The site on this cupin domain from Pseudonocardia mixes nonpolar side chains, charged groups and exposed backbone across strands and loops. A binder must cover the nonpolar surface while finding partners for the polar groups that it shields from water.

Target sequence: MSDDVRIDGFVRHRGGPDGSGLLLSSANVPEIQNCLGVATVPEGVVAERETVHVTGEVMYVAAGSGELRKRGESLPFRQGDAIFIPAGEWHSLANTGTGDLVSVFSFPHPARPVSESRPAG

Starting binder, a 93-residue minibinder: NLRDEHDRVFSVMRLIIKNAPPRVRRRVRRQRRRLRRKLRPLMRKVAAGTITEAEDQRGIRLARRVMRKLRKPAEEANEAYIKANKGGEFPPF

The two are predicted to dock like this:
Amino acid sequence: MSDDVRIDGFVRHRGGPDGSGLLLSSANVPEIQNCLGVATVPEGVVAERETVHVTGEVMYVAAGSGELRKRGESLPFRQGDAIFIPAGEWHSLANTGTGDLVSVFSFPHPARPVSESRPAG
Amino acid sequence: NLRDEHDRVFSVMRLIIKNAPPRVRRRVRRQRRRLRRKLRPLMRKVAAGTITEAEDQRGIRLARRVMRKLRKPAEEANEAYIKANKGGEFPPF
């Protein structure tokens, strides 16, 4: 099994350098009830697409700074911020800082929930 | 405000209808029809700029009540979606 280490029920998944994606989910922890992932947005990247989820999302900004955007509004954030994104809320991330914007996200399900994307604005 | 709550609850219902088993989809479609009918006069006032605070709050409570009823249907949609191995794709950021 690729990057998973298992000790007495603990599972550690070590992501690669480009770590974006689910890190813990039912794919590697069958009994899991919630999933955890990382999203990395390179400097200067403006999201071209918005996303919506059928359930709420929680996020923590591990590095960098940026904006959570919905049509007509934005919410700036920085390293150390925790963010709640409501179910049904179309949103996108923009990296408005220097260096990578790295966020950790979680859903209250074993894998990514029903979601859609569409062109941003 | 009511515009935001309306848009959120209808987005959730759309996602469930697209991904849930037939029995759940039919139930949510009925809820969507009923909620759309109840909110229509209020949404007309939103568009006209004539909605009162009391009317706005009444619409919000109605939308939130339906949103709470959608928790189980959303779980059922997620179960079907994940079982079909669709939970691994990432939207771009």

All structures and effects described here come from computation, and none is measured. Substitutions are always in the binder, and each mutant is built on and compared with the baseline, the best design up to that point.

Initially, binder helix 1 lies against target V52–V54, P86–E89 and V114, with salt bridges to target K70, E89 and E116. Helix 3 meets the target loop from H109 to V114, and the binder's C-terminal tail reaches toward target A39 and F105.

L15V+N78D+E89G+P92F is predicted to weaken binding. In helix 1, L15 contacts target V52, H53, V54, V114 and E116; the shorter valine adds S115 but lets go of V52 and H53. D78 keeps the contacts of asparagine, while in the tail G89 loses a backbone hydrogen bond to target R112 and F92 only grazes the surface. Binder F90 also leaves target L22 and F105. Reduced nonpolar packing is a plausible cause, though no one substitution is isolated.

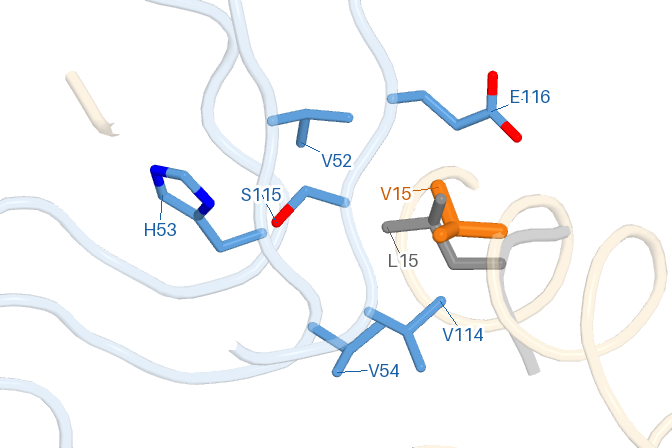
L15V beside target V52–V54 and V114–E116, with the old side chain in gray, the new one in orange and target residues in blue. Only one of the repeated predictions is pictured each time, with dashes for its possible hydrogen bonds; the description keeps to bonds found in a majority of the models.

A74K+P91V leaves predicted affinity essentially unchanged. K74 in helix 3 rests on target V54, which alanine only brushes. V91 keeps proline's contact with target T51 and adds packing and a backbone hydrogen bond to R112. Binder F93 gains backbone bonds to target H53 and H91, but F90 loses its packing, so gains and losses may cancel.

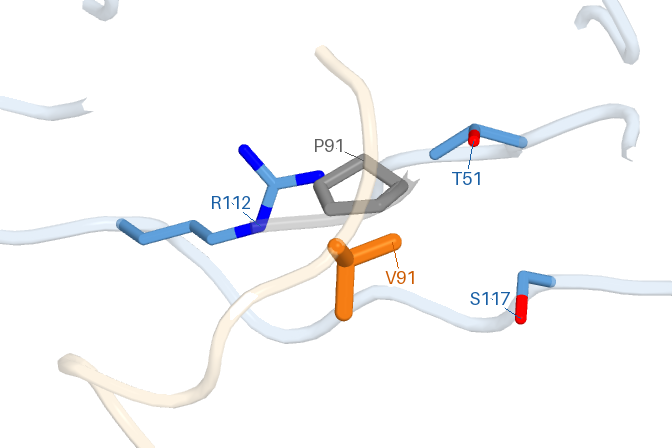
P91V with target T51, R112 and S117.

For R8M+L15Q+K86E+F90I, the predicted effect is strongly negative. Methionine cannot keep the salt bridge from binder R8 to target E89, and polar Q15 withdraws from target V52 and H53. I90 retains only target R112, giving up G21, L22 and F105, while position 86 makes no lasting contact in either form. The losses in helix 1 and the tail may add up.

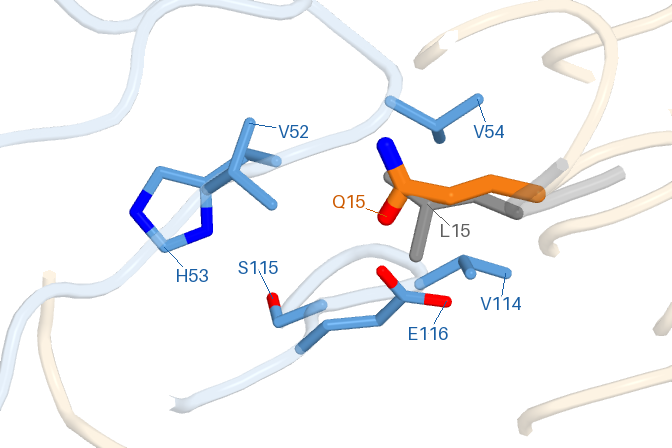
L15Q with target V52–V54 and V114–E116.

R8Y+R14Y+M67W+P91S is predicted to bind much worse. The tyrosines lie against target E89 and E116, but cannot replace the arginines' salt bridges to them. W67 in helix 3 settles on target A87, and S91 trades packing on target T51 for a backbone bond to R112. Binder I16 also loses target V54, suggesting a broader disturbance of helix 1.

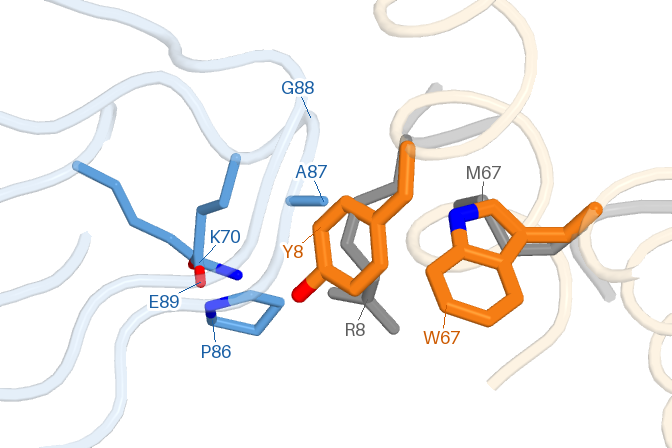
R8Y and M67W with target K70 and P86–E89.

S11D has no appreciable effect on predicted binding. This helix 1 serine rests on target G88, whereas aspartate hydrogen-bonds to target W90. Nearby, binder R8 exchanges its salt bridge to target E89 for a bond to the A87 backbone, so polar contacts seem to be rearranged without net benefit.

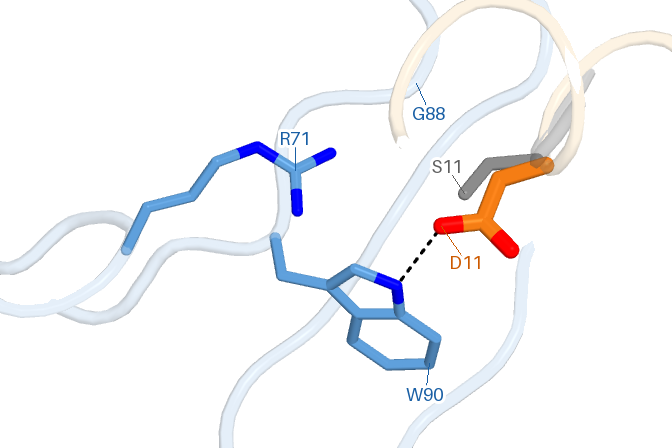
S11D with target R71, G88 and W90.

With E89Y, predicted affinity stays about level. The binder's tail loses its backbone hydrogen bond to target R112, and tyrosine finds no stable partner. That bond appears dispensable.

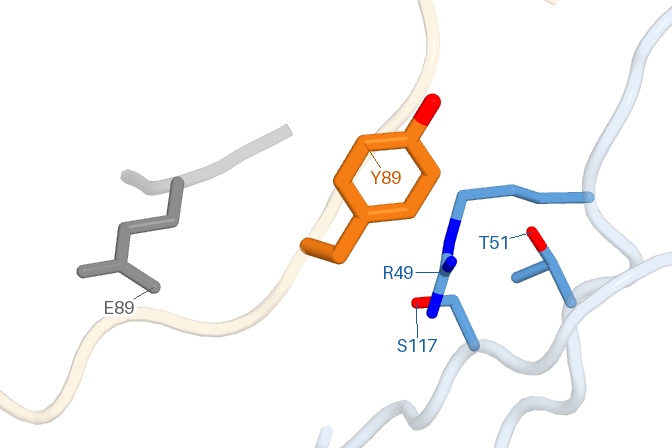
E89Y with target R49, T51 and S117, the old binder overlaid on the new pose.

L15F is predicted to impair binding severely. Leucine fits between target V52–V54 and V114, but with phenylalanine the binder cannot be placed reliably. Both side chains are hydrophobic, so the rigid, bulkier ring is probably the wrong shape for this space.

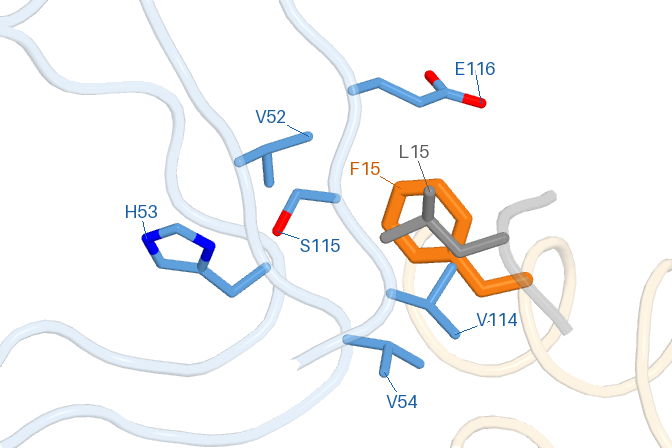
L15F with target V52–V54 and V114–E116.

F93L is predicted to bind about as well as the baseline. The terminal leucine keeps contact with target A39 and target L93 but loses V41, suggesting that an aromatic ring is not required here.

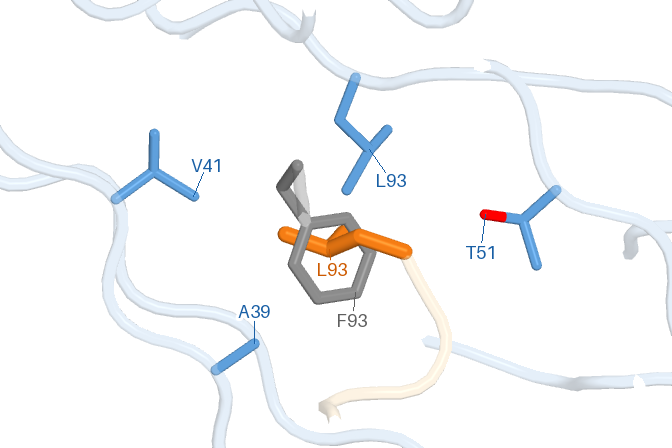
F93L with target A39, V41, T51 and L93, the old binder overlaid on the new pose.

Predicted affinity is lower with V12I. Valine sits on target A87, and isoleucine extends to G88 as well. However, binder I16 loses target V54, and R8 swaps its salt bridge to target E89 for a bond to the A87 backbone. The extra methylene group may nudge helix 1 out of its preferred position.

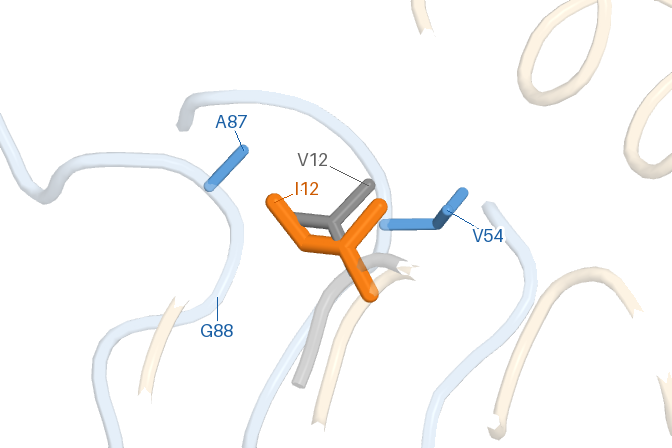
V12I with target V54, A87 and G88.

F93P is predicted to improve binding. Proline keeps target A39, exchanges target V41 and L93 for M59 and F105, and forms backbone hydrogen bonds to target H53 and H91. Those bonds also appear in A74K+P91V without benefit, so the advantage may lie in combining them with a compact, constrained ring that packs well. This mutant becomes the baseline.

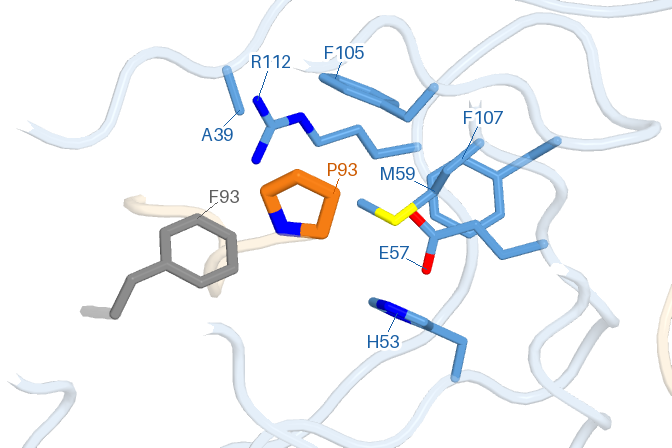
F93P with target A39, H53, E57, M59, F105, F107 and R112, the old binder overlaid on the new pose.

L15K is predicted to weaken binding sharply. No dependable model of the complex emerges, so the new contacts are unknown. Lysine would bring a charge among the target valines that leucine covers, a cost that nearby target E116 apparently cannot offset.

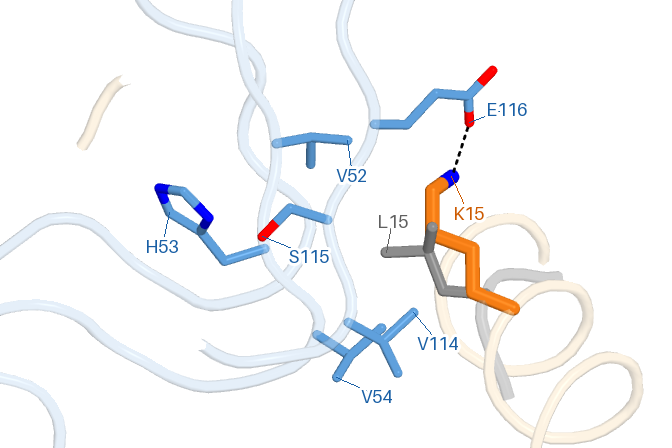
L15K with target V52–V54 and V114–E116.

For S11N+R14Q, the predicted effect is positive. Asparagine keeps serine's packing on target G88 and adds a hydrogen bond to its backbone, which glycine leaves accessible. Q14 gives up the salt bridge to target E116 and gains nothing lasting. The new bond is the likelier source of the gain, although neither substitution is tested alone. Both enter the baseline.

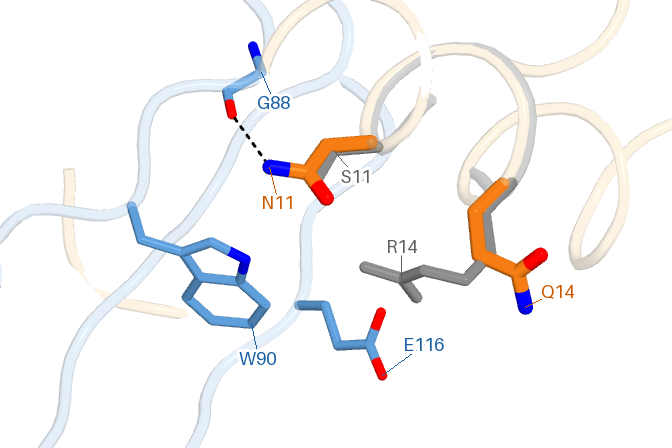
S11N and R14Q with target G88, W90 and E116.

V12T+L15T+F90Y+P93S is predicted to bind far worse. T12 moves from target A87 to V54 and bonds to the G88 backbone, while the small, polar T15 loses target V52 and H53. Y90 keeps target R112 and adds S115. S93 bonds to target E57 but forfeits proline's packing on A39 and F105 and its bonds to the histidines. The new polar contacts seem a poor exchange for those lost.

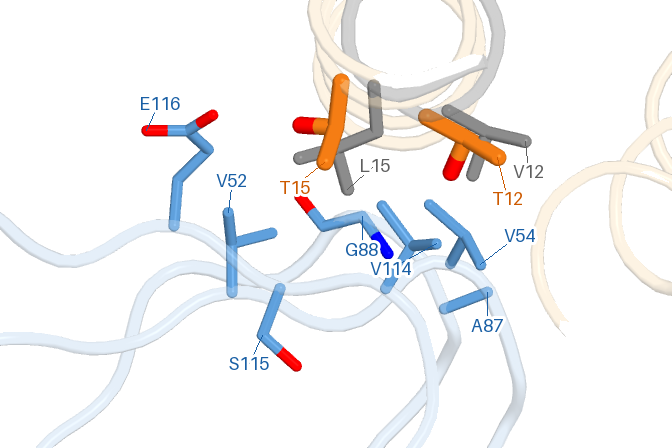
L15T and V12T with target V52, V54, A87, G88 and V114–E116.

Predicted affinity is much lower for N11Y+L15D+M67V+P91E. The binder's position is too uncertain to assign contacts. Previously, N11 bonds to target G88, M67 skims A87 and P91 rests on S115. D15 is a likely liability, since it would put a carboxylate among the target valines and near E116, but the other substitutions may contribute.

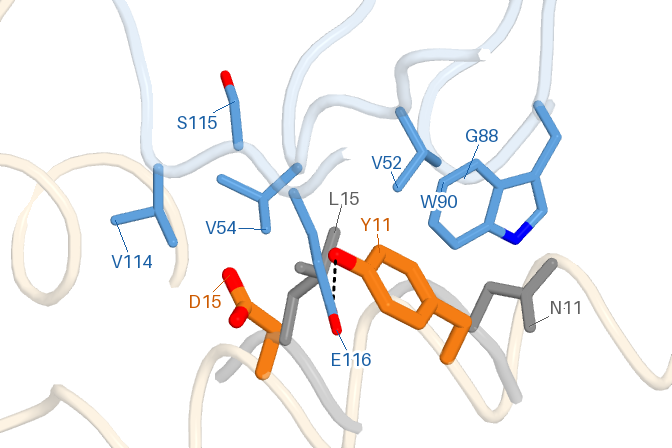
L15D and N11Y with target V52, V54, G88, W90 and V114–E116.

E79D+P92W makes little difference to predicted binding. Either acid at position 79 in helix 3 only brushes target H109. P92 lightly touches target T51 and H53, and tryptophan holds no lasting contact, so its large surface appears to go unused.

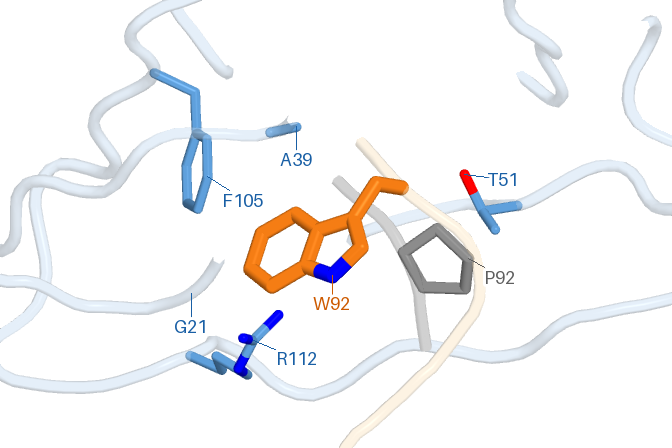
P92W with target G21, A39, T51, F105 and R112.

The predicted effect of Y81W is neutral. Tyrosine in helix 3 covers target P113 and V114, whereas tryptophan keeps only V114. Either aromatic side chain seems adequate against this loop.

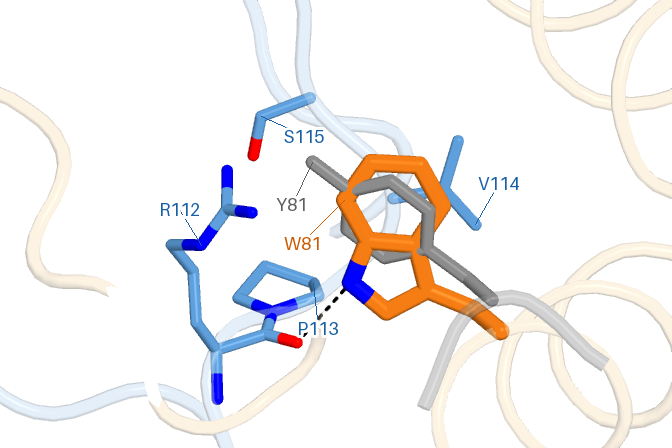
Y81W with target R112–S115.

L15A+M67V+A74D+F90Y is predicted to impair binding greatly. Alanine makes only glancing contacts in the space that leucine fills, and V67 no longer reaches target A87. D74 replaces packing on target V54 with a hydrogen bond to H109, while Y90 stays on R112. The salt bridge from binder D4 to target K70 also disappears. Lost packing on both helices probably accounts for much of the decline.

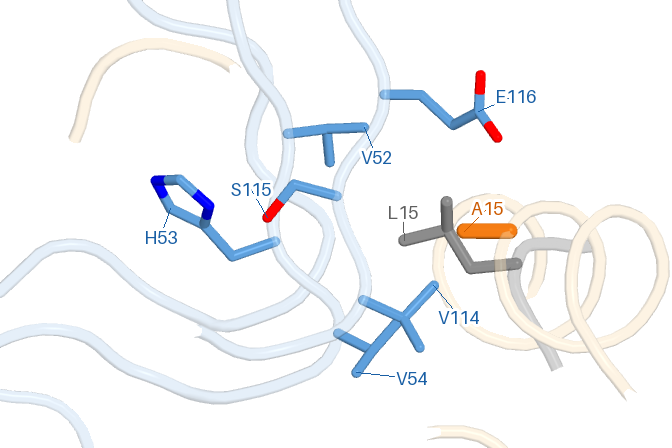
L15A with target V52–V54 and V114–E116.

L15Q+N78S+E79R+I82R lowers predicted affinity. Q15 hydrogen-bonds to target E116 but loses H53, V114 and S115, and binder I16 leaves target V54. In helix 3, S78 keeps the bond to the target V114 backbone and bonds to H109, R79 has no stable partner, and R82 trades packing on H109 for a bond to the R112 backbone. Again, added hydrogen bonds do not appear to repay lost packing.

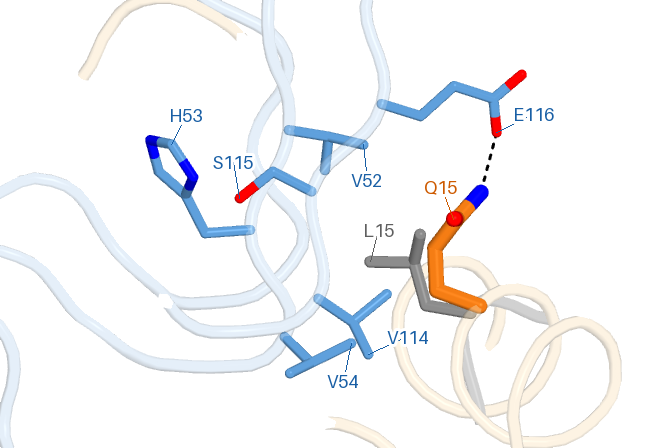
L15Q with target V52–V54 and V114–E116.

Q14R+Y81W+I82D+E89Q is predicted to strengthen binding. R14 restores the salt bridge to target E116, and D82 replaces isoleucine's packing on target H109 and A111 with a hydrogen bond to H109. W81 again rests on target V114, and binder position 89 stays out of steady contact. Since Y81W alone is neutral, the salt bridge and the histidine bond are plausible contributors, though they cannot be separated. This mutant becomes the baseline.

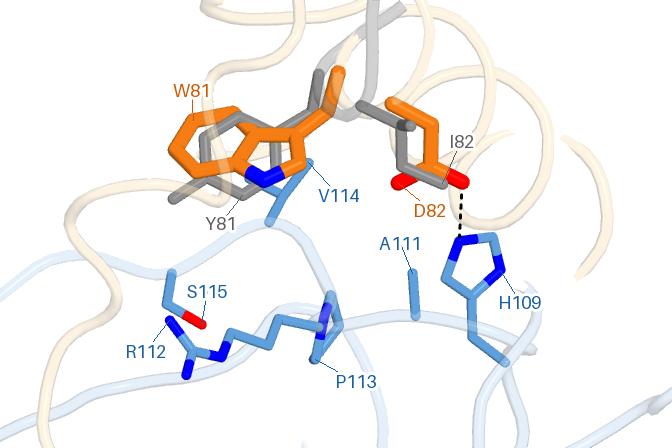
Y81W and I82D with target H109 and A111–S115.

The best design overall is therefore S11N+Y81W+I82D+E89Q+F93P, with position 14 back to its original arginine. It is predicted to bind far better than the starting binder, and its interface is modelled with confidence.

Final sequence: NLRDEHDRVFNVMRLIIKNAPPRVRRRVRRQRRRLRRKLRPLMRKVAAGTITEAEDQRGIRLARRVMRKLRKPAEEANEAWDKANKGGQFPPP

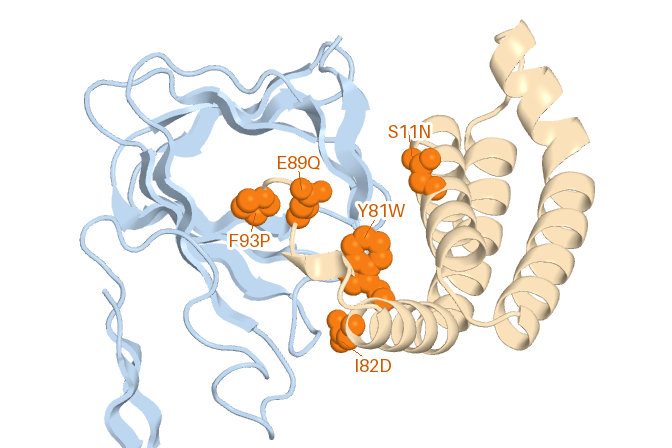
The final complex, with the target in pale blue, the binder in pale orange and side chains that differ from the start as orange spheres.

For this target, the predictions favor a closely fitted nonpolar center bordered by polar contacts. Leucine at binder position 15 fills the space between target V52–V54 and V114, supported by I16 on V54 and V12 on A87. Every mutant that replaces L15 is predicted to bind worse, although only phenylalanine and lysine are tested alone. Bulk or charge there is best avoided, as are probably smaller or polar side chains, and even isoleucine at position 12 is disfavored.

Around this center, the favored design has asparagine at 11 for the target G88 backbone, and D4, D7, R8, R14 and K18 form salt bridges to target K70, R71, E89 and E116. Not all of these are essential, since a mutant lacking R14 is still predicted to gain affinity. Helix 3 offers the target's H109–V114 loop a hydrogen-bonding side chain at 78, an aromatic ring at 81 and aspartate at 82. In the tail, the predictions favor proline at 93, packed on target A39 and F105 with its backbone bonded to H53 and H91, while large aromatic side chains at 89 and 92 bring no predicted benefit.